The target was a CHRD domain-containing protein from Aquimarina.

Target sequence: MKNLILLLFTVVLFCSSCNNDDDNQTTIKEFTIEESNNSGISGSIFFTKSAASLSDDIFIISVQLTGAELEASYTANIYNNSLSNGGDIAFPLDNFYNLGNSNLMVSSTTHHSSNQIIIEDEVLNYQELIGFDGHIKIFNEDDPSIVVAEGNIGSNAP

Starting antibody Fv (heavy chain H: and light chain L:, each numbered sequentially): VH: QVQLVQSGAEVKKPGASVKVSCKASGYNFLSGGMHWVRQAPGQGLEWMGRILPKNGFTKYAPRLQDRVTMTRDTSTSTVYMELSSLRSEDTAVYYCARPRSRTEFYWGQGTTVTVSS VL: DVVMTQSPLSLPVTLGQPASISCKSSQSLWYKNTLRLFNWFQQRPGQSPRRLIYEASNRASGVPDRFSGSGSGTDFTLKISRVEAEDVGVYYCMQRSQFPLTFGQGTRLEIK

Backbone model:
């Protein structure tokens, strides 16, 4: 819990170089990622929009995994529809890396004018993404046939 | 086969509203977005906005955002565009349009809206 | 707003001759090594538009190979290698990279 909060503050600090703190709060939406196939791996996906940006055009998607092997390579994708309904890949997330002196594997995908998130040929903003009808799946690249963690996001989350 | 079938032509007075429908068939209505584009007589194309039928989220062109409303009815696979406080410069052909995939882009047949006193 | 500027706005062409239409955006349209959100449309008289070119350079389904698109960043070109009578109409470039989505002014192609 504390490490997830520190990661979110670290990610938000990317935008703090724009100005000193305003009184607006950083907007964070979290969805849970559950273990699959007895992997021991779980975590959360975060959709974070900086208080310094009043636009829905700049935000960060972060995935944090606990129980993951820090030397392993993982991939994550956002998929259309709920886990139970299934769907095609909506968009890929960036590669995972070890977060310094922590036991966390992290992926961080930034949405901005030069790197927009496109789903089914539509550019989506922050509000549209946190309400997206989708799910996330995570794989170890050494055995991509096996889902190690997954969860519903957006409109499909509890 | 993908089809976008729009409602018929309309004649309106200034200050009124118009609501144009676009019924979709031949694909998953909840997939992707539906756009509205208009074309005044002898003029170019102007993007008005789009709706995501799956959840009803909208984005409108800033010039029109105070007067345009887009909605959908998932049970009939139909999108609606309503433009209020009509003016003579709103006289145009109104198109619904939908990207099918990276390679295909479909347009409705167009709906002529005439605003005259 | 991203302004899309087409030239020429009127293009009279002799049958069988080449035609070229320029579109310039006020901002770069680059996105992850693709221009997937840049399109050319053709509108024949009395018809709805149809897509000719997607991702700046790829022909849409059913578009003859005499049509080609090129360009990157801010400068885009549509070429017709040999104009035919059925090519009469108005041609529009469109960007979908940034809201609001914007079209060029249109280029009216006519047979002289």
């Amino acid at each position: 819990m504390k490490n997830l909060i520190l990661l979110l503050f670290t990610v938000v600090l990317f935008c703090s170089s724009c100005n000193n703190d305003d009184d607006n709060q950083t907007t964070i939406k979290e969805f849970t990622i559950e273990e699959s196939n007895n992997s021991g791996i779980s975590g959360s996906i975060f959709f974070t929009k900086s208080a310094a940006s009043l636009s829905d055009d700049i935000f960060i998607i972060s995935v944090q995994l606990t129980g993951a092997e820090l030397e392993a390579s993982y991939t994550a994708n956002i998929y259309n529809n709920s886990l139970s309904n299934g769907g095609d890949i909506a968009f890929p997330l960036d590669n995972f890396y070890n977060l310094g002196n922590s036991n966390l594997m992290v992926s961080s995908t930034t949405h901005h004018s030069s790197n927009q998130i496109i789903i089914e040929d539509e550019v989506l903003n922050y509000q549209e993404l946190i309400g997206f009808d989708g799910h996330i799946k995570i794989f170890n690249e050494d055995d991509p046939s096996i889902v190690v963690a997954e969860g519903n996001i957006g409109s499909n989350a509890p | 086969q993908v089809q976008l079938v729009q409602s018929g032509a309309e004649v309106k007075k200034p200050g009124a509203s118009v609501k144009v429908s676009c019924k979709a068939s031949g694909y998953n209505f909840l997939s992707g977005g539906m756009h509205w584009v208009r074309q005044a007589p002898g003029q170019g194309l102007e993007w008005m906005g789009r709706i995501l039928p799956k959840n009803g989220f909208t984005k409108y062109a800033p010039r029109l955002q105070d007067r345009v409303t887009m909605t959908r009815d998932t049970s009939t696979s139909t999108v609606y565009m309503e433009l209020s406080s009509l003016r003579s410069e709103d006289t145009a052909v109104y198109y619904c349009a939908r990207p099918r995939s990276r390679t295909e882009f479909y347009w409705g047949q167009g709906t002529t809206v005439t605003v005259s006193s | 707003d991203v302004v899309m500027t087409q030239s020429p706005l009127s293009l009279p062409v002799t049958l069988g001759q080449p035609a070229s239409i320029s579109c310039k955006s006020s901002q770069s349209l680059w996105y992850k090594n693709t221009l997937r959100l840049f399109n050319w449309f053709q509108q024949r008289p009395g018809q709805s538009p149809r897509r000719l070119i997607y991702e700046a350079s790829n022909r849409a389904s059913g578009v003859p190979d005499r049509f080609s698109g090129s360009g990157s960043g801010t400068d885009f070109t549509l070429k017709i290698s040999r104009v035919e009578a059925e090519d009469v109409g108005v041609y529009y470039c469109m960007q979908r990279s940034q809201f609001p989505l914007t079209f060029g002014q249109g280029t009216r192609l006519e047979i002289k």

Every structure and binding effect described here was predicted by computer, and none was measured.

Design 1 combined H to F at position H:35 with L to K at position H:52, for a large predicted loss. H:H35 had hydrogen-bonded to target E122 and lain against it, while H:L52 had rested on target E122 and L124. No reliable binding mode emerged for the variant. Phenylalanine cannot make histidine's hydrogen bond, and lysine would bring charge next to a leucine, so either edit could have been responsible.

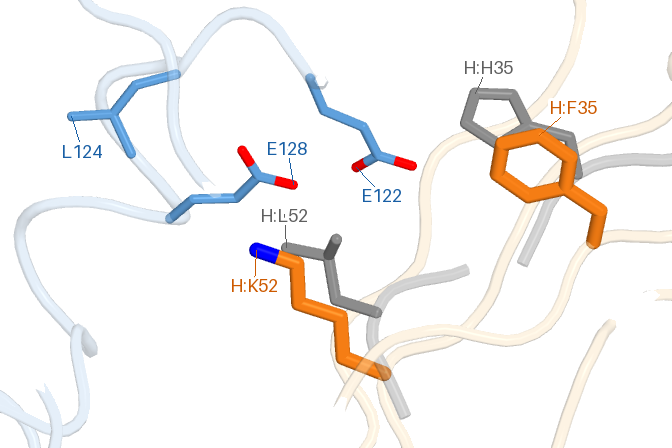
H to F at position H:35 and L to K at position H:52 near target E122, L124 and E128, with old side chains gray, new ones orange and target residues blue. Dashes in these pictures mark polar contacts in a single prediction; the text counts only contacts that most of the models share.

Design 2 carried R to D at position H:50 and L to W at position H:52. Predicted affinity was far lower than for the starting design, still the running best. H:R50 had formed salt bridges with target E122 and E128 and a hydrogen bond to the backbone of target V123. Aspartate would probably repel those carboxylates, and tryptophan might crowd the leucine's site, but the new complex was too uncertain to confirm either idea.

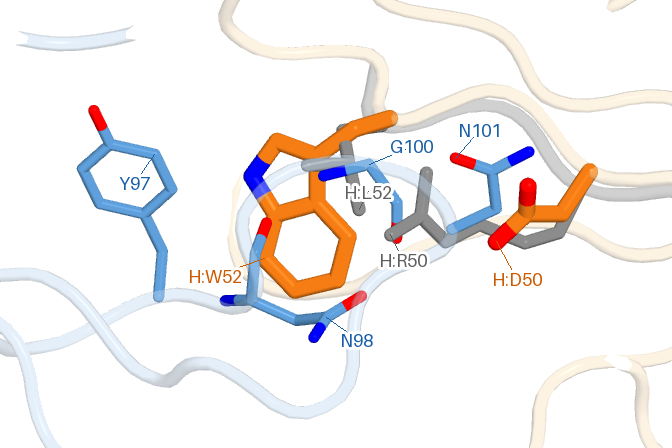
R to D at position H:50 and L to W at position H:52, with the old binder overlaid on the new pose near target Y97, N98, G100 and N101.

In design 3, R to S at position H:50 and Y to I at position L:31 came out far behind in the prediction. Serine is too short to replace the arginine's contacts and lacks its charge, while isoleucine removed the ring that had leaned on target N115. The binder could not be placed with confidence, and the effects of the edits could not be separated.

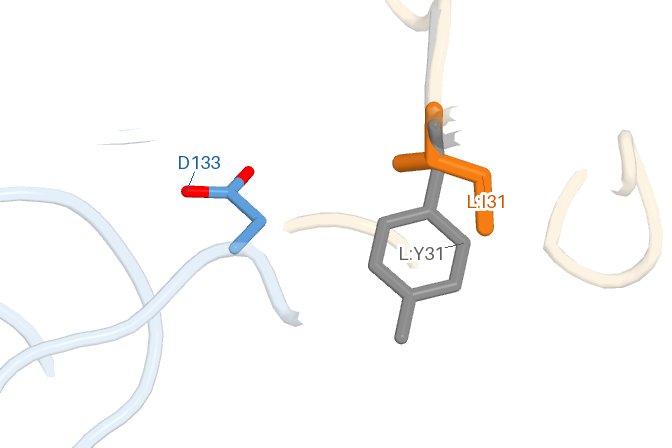
Y to I at position L:31, with the old binder overlaid on the new pose near target D133.

Design 4 paired R to Y at position H:50 with Y to L at position L:31, and predicted binding was greatly reduced. The same contacts were at stake, and again there was no dependable pose. Tyrosine offers bulk and a hydroxyl at H:50, but it cannot form a salt bridge.

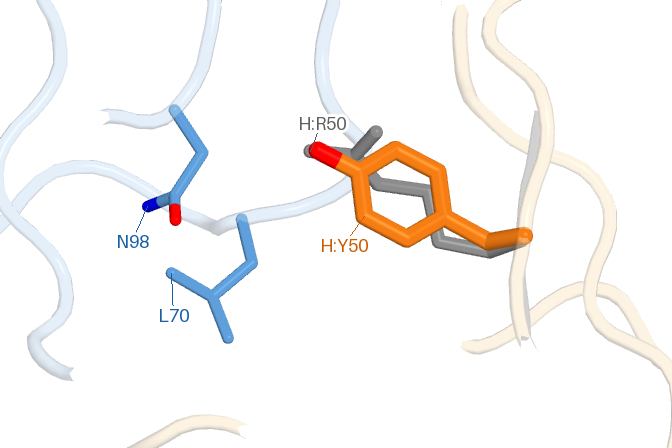
R to Y at position H:50, with the old binder overlaid on the new pose near target L70 and N98.

With S to Y at position H:31 and Y to N at position L:31 in design 5, the modelled interface deteriorated. H:S31 had hydrogen-bonded to target E120, whereas the tyrosine lay against target N80 and E120. L:N31 exchanged the old contact with target N115 for packing against target S114 and a hydrogen bond to its backbone. Elsewhere, hydrogen bonds appeared from the H:R100 backbone to target D121 and from L:N33 to target N115, while H:K54 lost its bond to target N81. The new contacts apparently did not make up for the old.

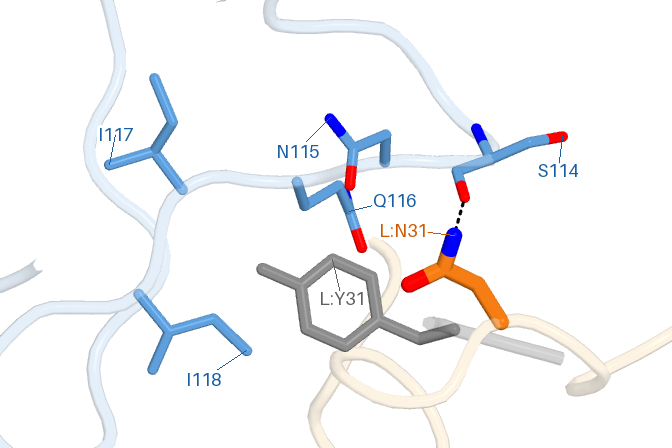
Y to N at position L:31 beside target residues S114 to I118.

Design 6 made the edits S to G at position H:101 and R to Q at position L:96. The predicted loss was large. H:S101 had only grazed target D121, but L:R96 had held that residue by a salt bridge and a hydrogen bond to its backbone. Removing the charge was a plausible cause, although glycine may also have loosened the loop, and no trustworthy pose was available to decide.

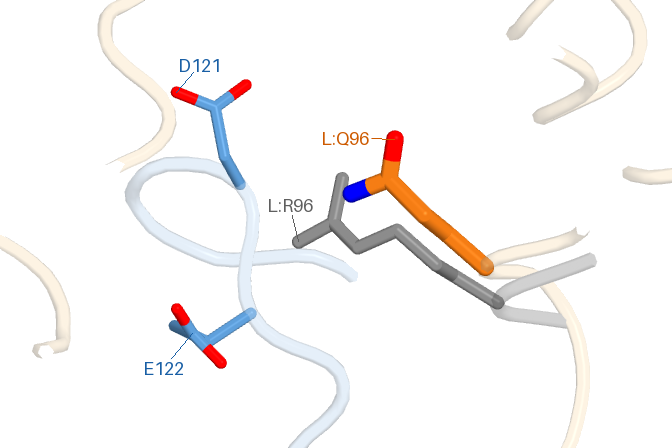
R to Q at position L:96 beside target D121 and E122.

Design 7 had the single edit R to H at position H:50, and predicted affinity fell sharply. Replacing this arginine was thus enough to leave the binder without a well-defined placement. Histidine is shorter and mostly neutral, so it presumably could not bridge target E122 and E128. Aspartate, serine and tyrosine had likewise lacked the combination of reach and positive charge.

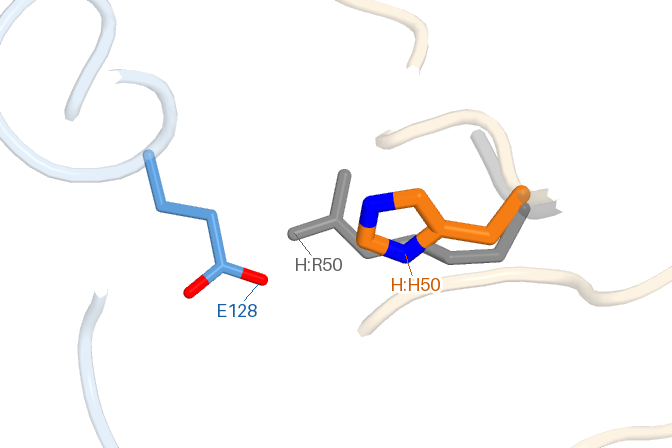
R to H at position H:50, with the old binder overlaid on the new pose near target E128.

Design 8, R to K at position L:96, left predicted binding essentially unchanged. Lysine kept the salt bridge to target D121 and the hydrogen bond to its backbone, and L:S97 gained a hydrogen bond to target Q116. Either long, positive side chain seemed to serve here. The edit was not carried forward.

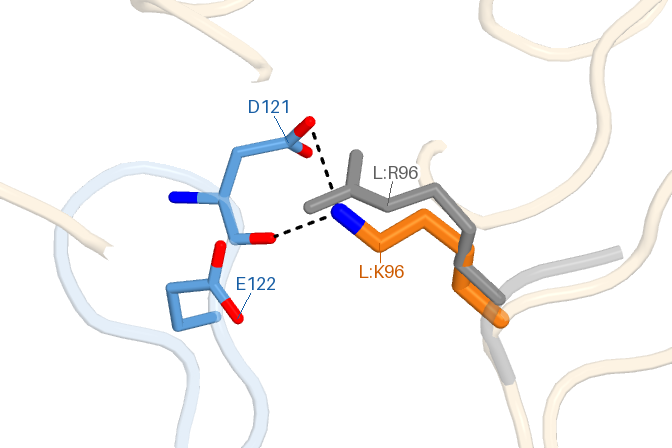
R to K at position L:96 beside target D121 and E122.

Design 10 had not yet been made when design 9 tested G to S at position H:33 with W to N at position L:30, which fell far behind in the prediction. H:G33 had made only light contact with target E122, as had L:W30 with target S114. Such faint contacts did not explain the result, and the new pose was unreliable. Either residue may have helped to shape its loop.

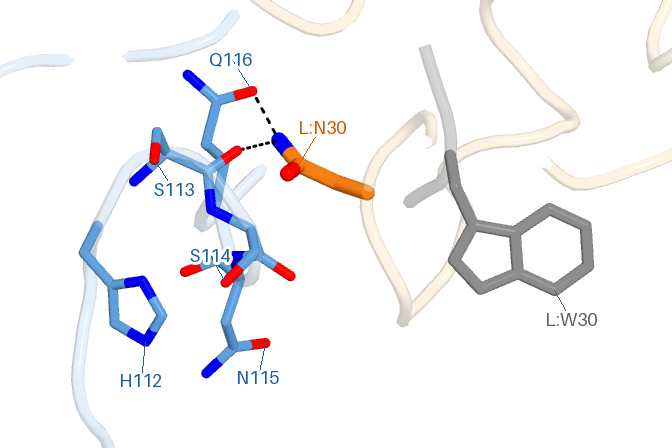
W to N at position L:30 beside target residues H112 to Q116.

Design 10 joined T to L at position L:34 with R to K at position L:96, and predicted binding was reduced. L:T34 had had no stable contact, whereas the leucine brushed target S113, S114 and Q116. L:K96 again preserved the bonds to target D121. Since the lysine alone had been neutral, the leucine was the likelier cause, perhaps because it offered those polar residues no side-chain hydrogen bond.

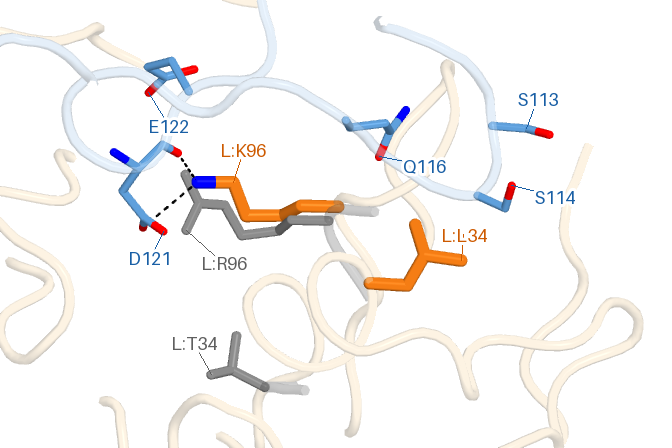
T to L at position L:34 and R to K at position L:96 near target S113, S114, Q116, D121 and E122.

Design 11 introduced R to N at position H:100, gave a predicted gain and became the running best. Neither residue at this CDR-H3 position was in steady contact with the target, so direct contacts did not account for the gain.

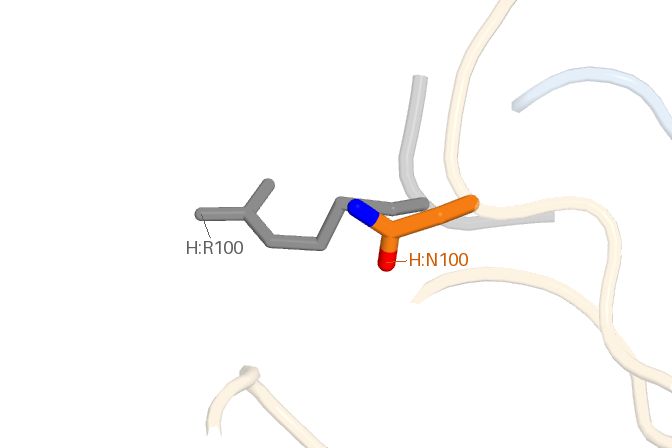
R to N at position H:100, with no target residue near enough to be drawn.

Design 12 added Y to H at position L:31 and S to L at position L:97, and the modelled interface improved. Where L:Y31 had leaned on target N115, histidine hydrogen-bonded to the backbone of target Q116 and packed against target I118. L:L97 retained the bond to target Q116, which used the binder's backbone and so did not require serine. In addition, L:R36 gained a salt bridge with target D121, and L:Q98 a hydrogen bond to the backbone of target S113. This richer polar network may explain the result, though neither edit was tested alone. Both were kept, with H:N100, in the new running best.

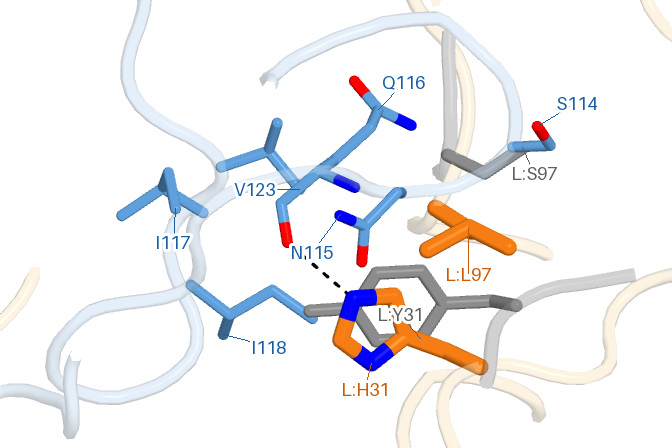
Y to H at position L:31 and S to L at position L:97 near target S114 to I118 and V123.

In design 13, G to L at position H:33 brought a steep predicted loss. In the running best, the glycine's backbone had hydrogen-bonded to target E122, and with leucine no convincing pose was found. Such a close approach probably leaves little room for a side chain, which would also fit the serine in design 9.

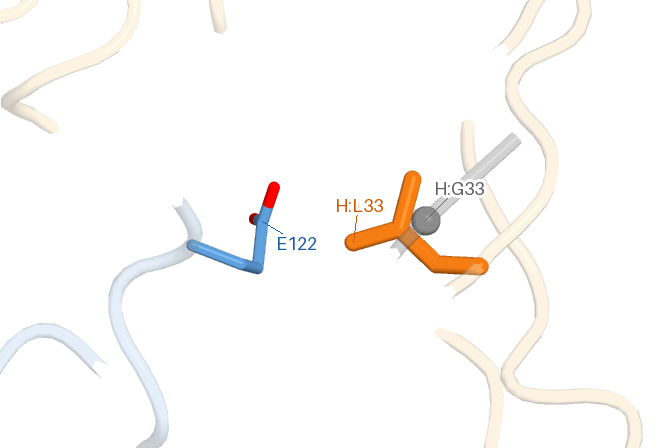
G to L at position H:33 beside target E122.

Design 14 combined P to L at position H:99 with L to I at position L:97. Predicted affinity was much lower. H:P99 had just reached target D121 and E122, and L:L97 had bonded to target Q116 through its backbone. The variant's contacts could not be assigned reliably. Removing proline's constraint or adding isoleucine's branch near the main chain could each have distorted a loop.

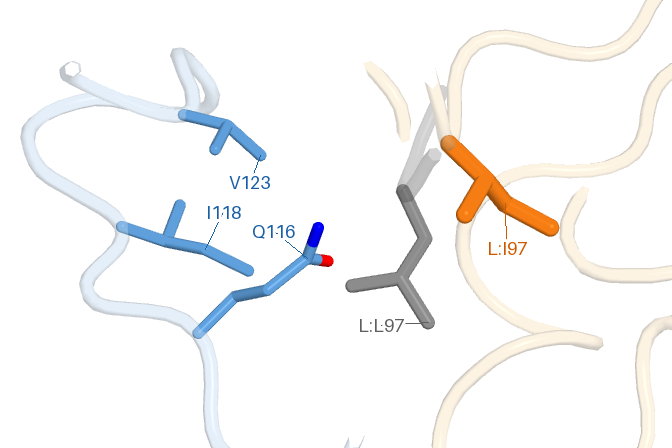
L to I at position L:97 beside target Q116, I118 and V123.

Design 15, K to H at position H:54, came out behind the running best in the prediction. The lysine had hydrogen-bonded to target N81 and lain along target D133, forming a salt bridge with it. Histidine only skimmed target F132 and D133, which suggested that length and charge mattered here too.

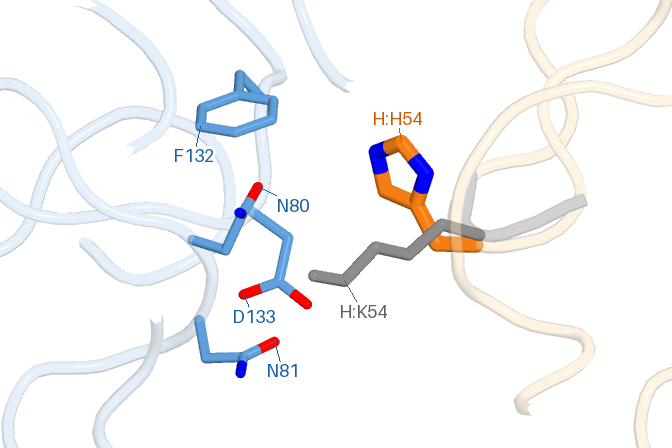
K to H at position H:54 beside target N80, N81, F132 and D133.

Design 16 made the edits R to K at position H:102 and L to N at position L:101. Predicted binding improved, and both were kept. Neither position contacted the target steadily before or after, but L:R96 gained a salt bridge with target E122. The effect was therefore probably indirect, and could not be credited to either edit alone.

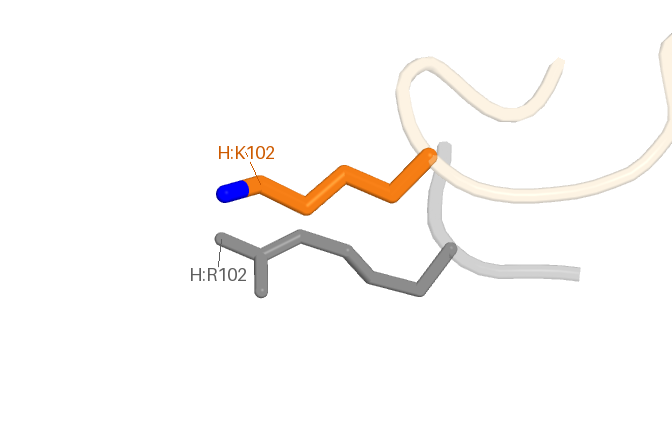
R to K at position H:102, with no target residue near enough to be drawn.

Design 16 was the best overall, with a confidently modelled interface and a large predicted gain over the start. It carried H:N100, H:K102, L:H31, L:L97 and L:N101.

Final sequence: VH: QVQLVQSGAEVKKPGASVKVSCKASGYNFLSGGMHWVRQAPGQGLEWMGRILPKNGFTKYAPRLQDRVTMTRDTSTSTVYMELSSLRSEDTAVYYCARPNSKTEFYWGQGTTVTVSS VL: DVVMTQSPLSLPVTLGQPASISCKSSQSLWHKNTLRLFNWFQQRPGQSPRRLIYEASNRASGVPDRFSGSGSGTDFTLKISRVEAEDVGVYYCMQRLQFPNTFGQGTRLEIK

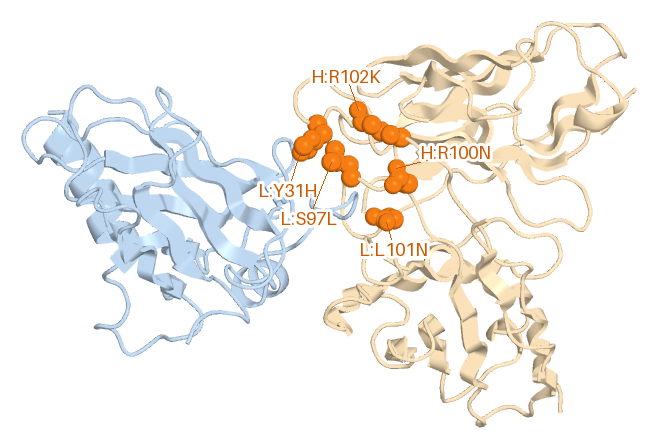
The whole final complex, with the target pale blue, the binder pale orange and side chains that differ from the start as orange spheres.

Against this target, the predictions favored long, positive side chains facing the acidic residues: H:R50 at target E122 and E128, H:K54 at D133, L:R36 at D121, and L:R96 at D121 and E122. Lysine was tolerated at L:96 in the starting design. Hydrogen-bonding groups surrounded these, with H:H35 at target E122, H:S101 at D121, the H:G32 backbone at E120, H:K59 at the V123 backbone, and L:H31, L:Q98 and the L:L97 backbone at Q116. Nonpolar packing came from H:L52 on target E122 and L124, H:F57 on E128 and G131, and L:L37 on I118. The predictions disfavored shorter or uncharged replacements at H:50 and H:54, a side chain in place of H:G33, and probably leucine at L:34. They favored keeping the charged core intact while varying its edges and the nearby loop positions.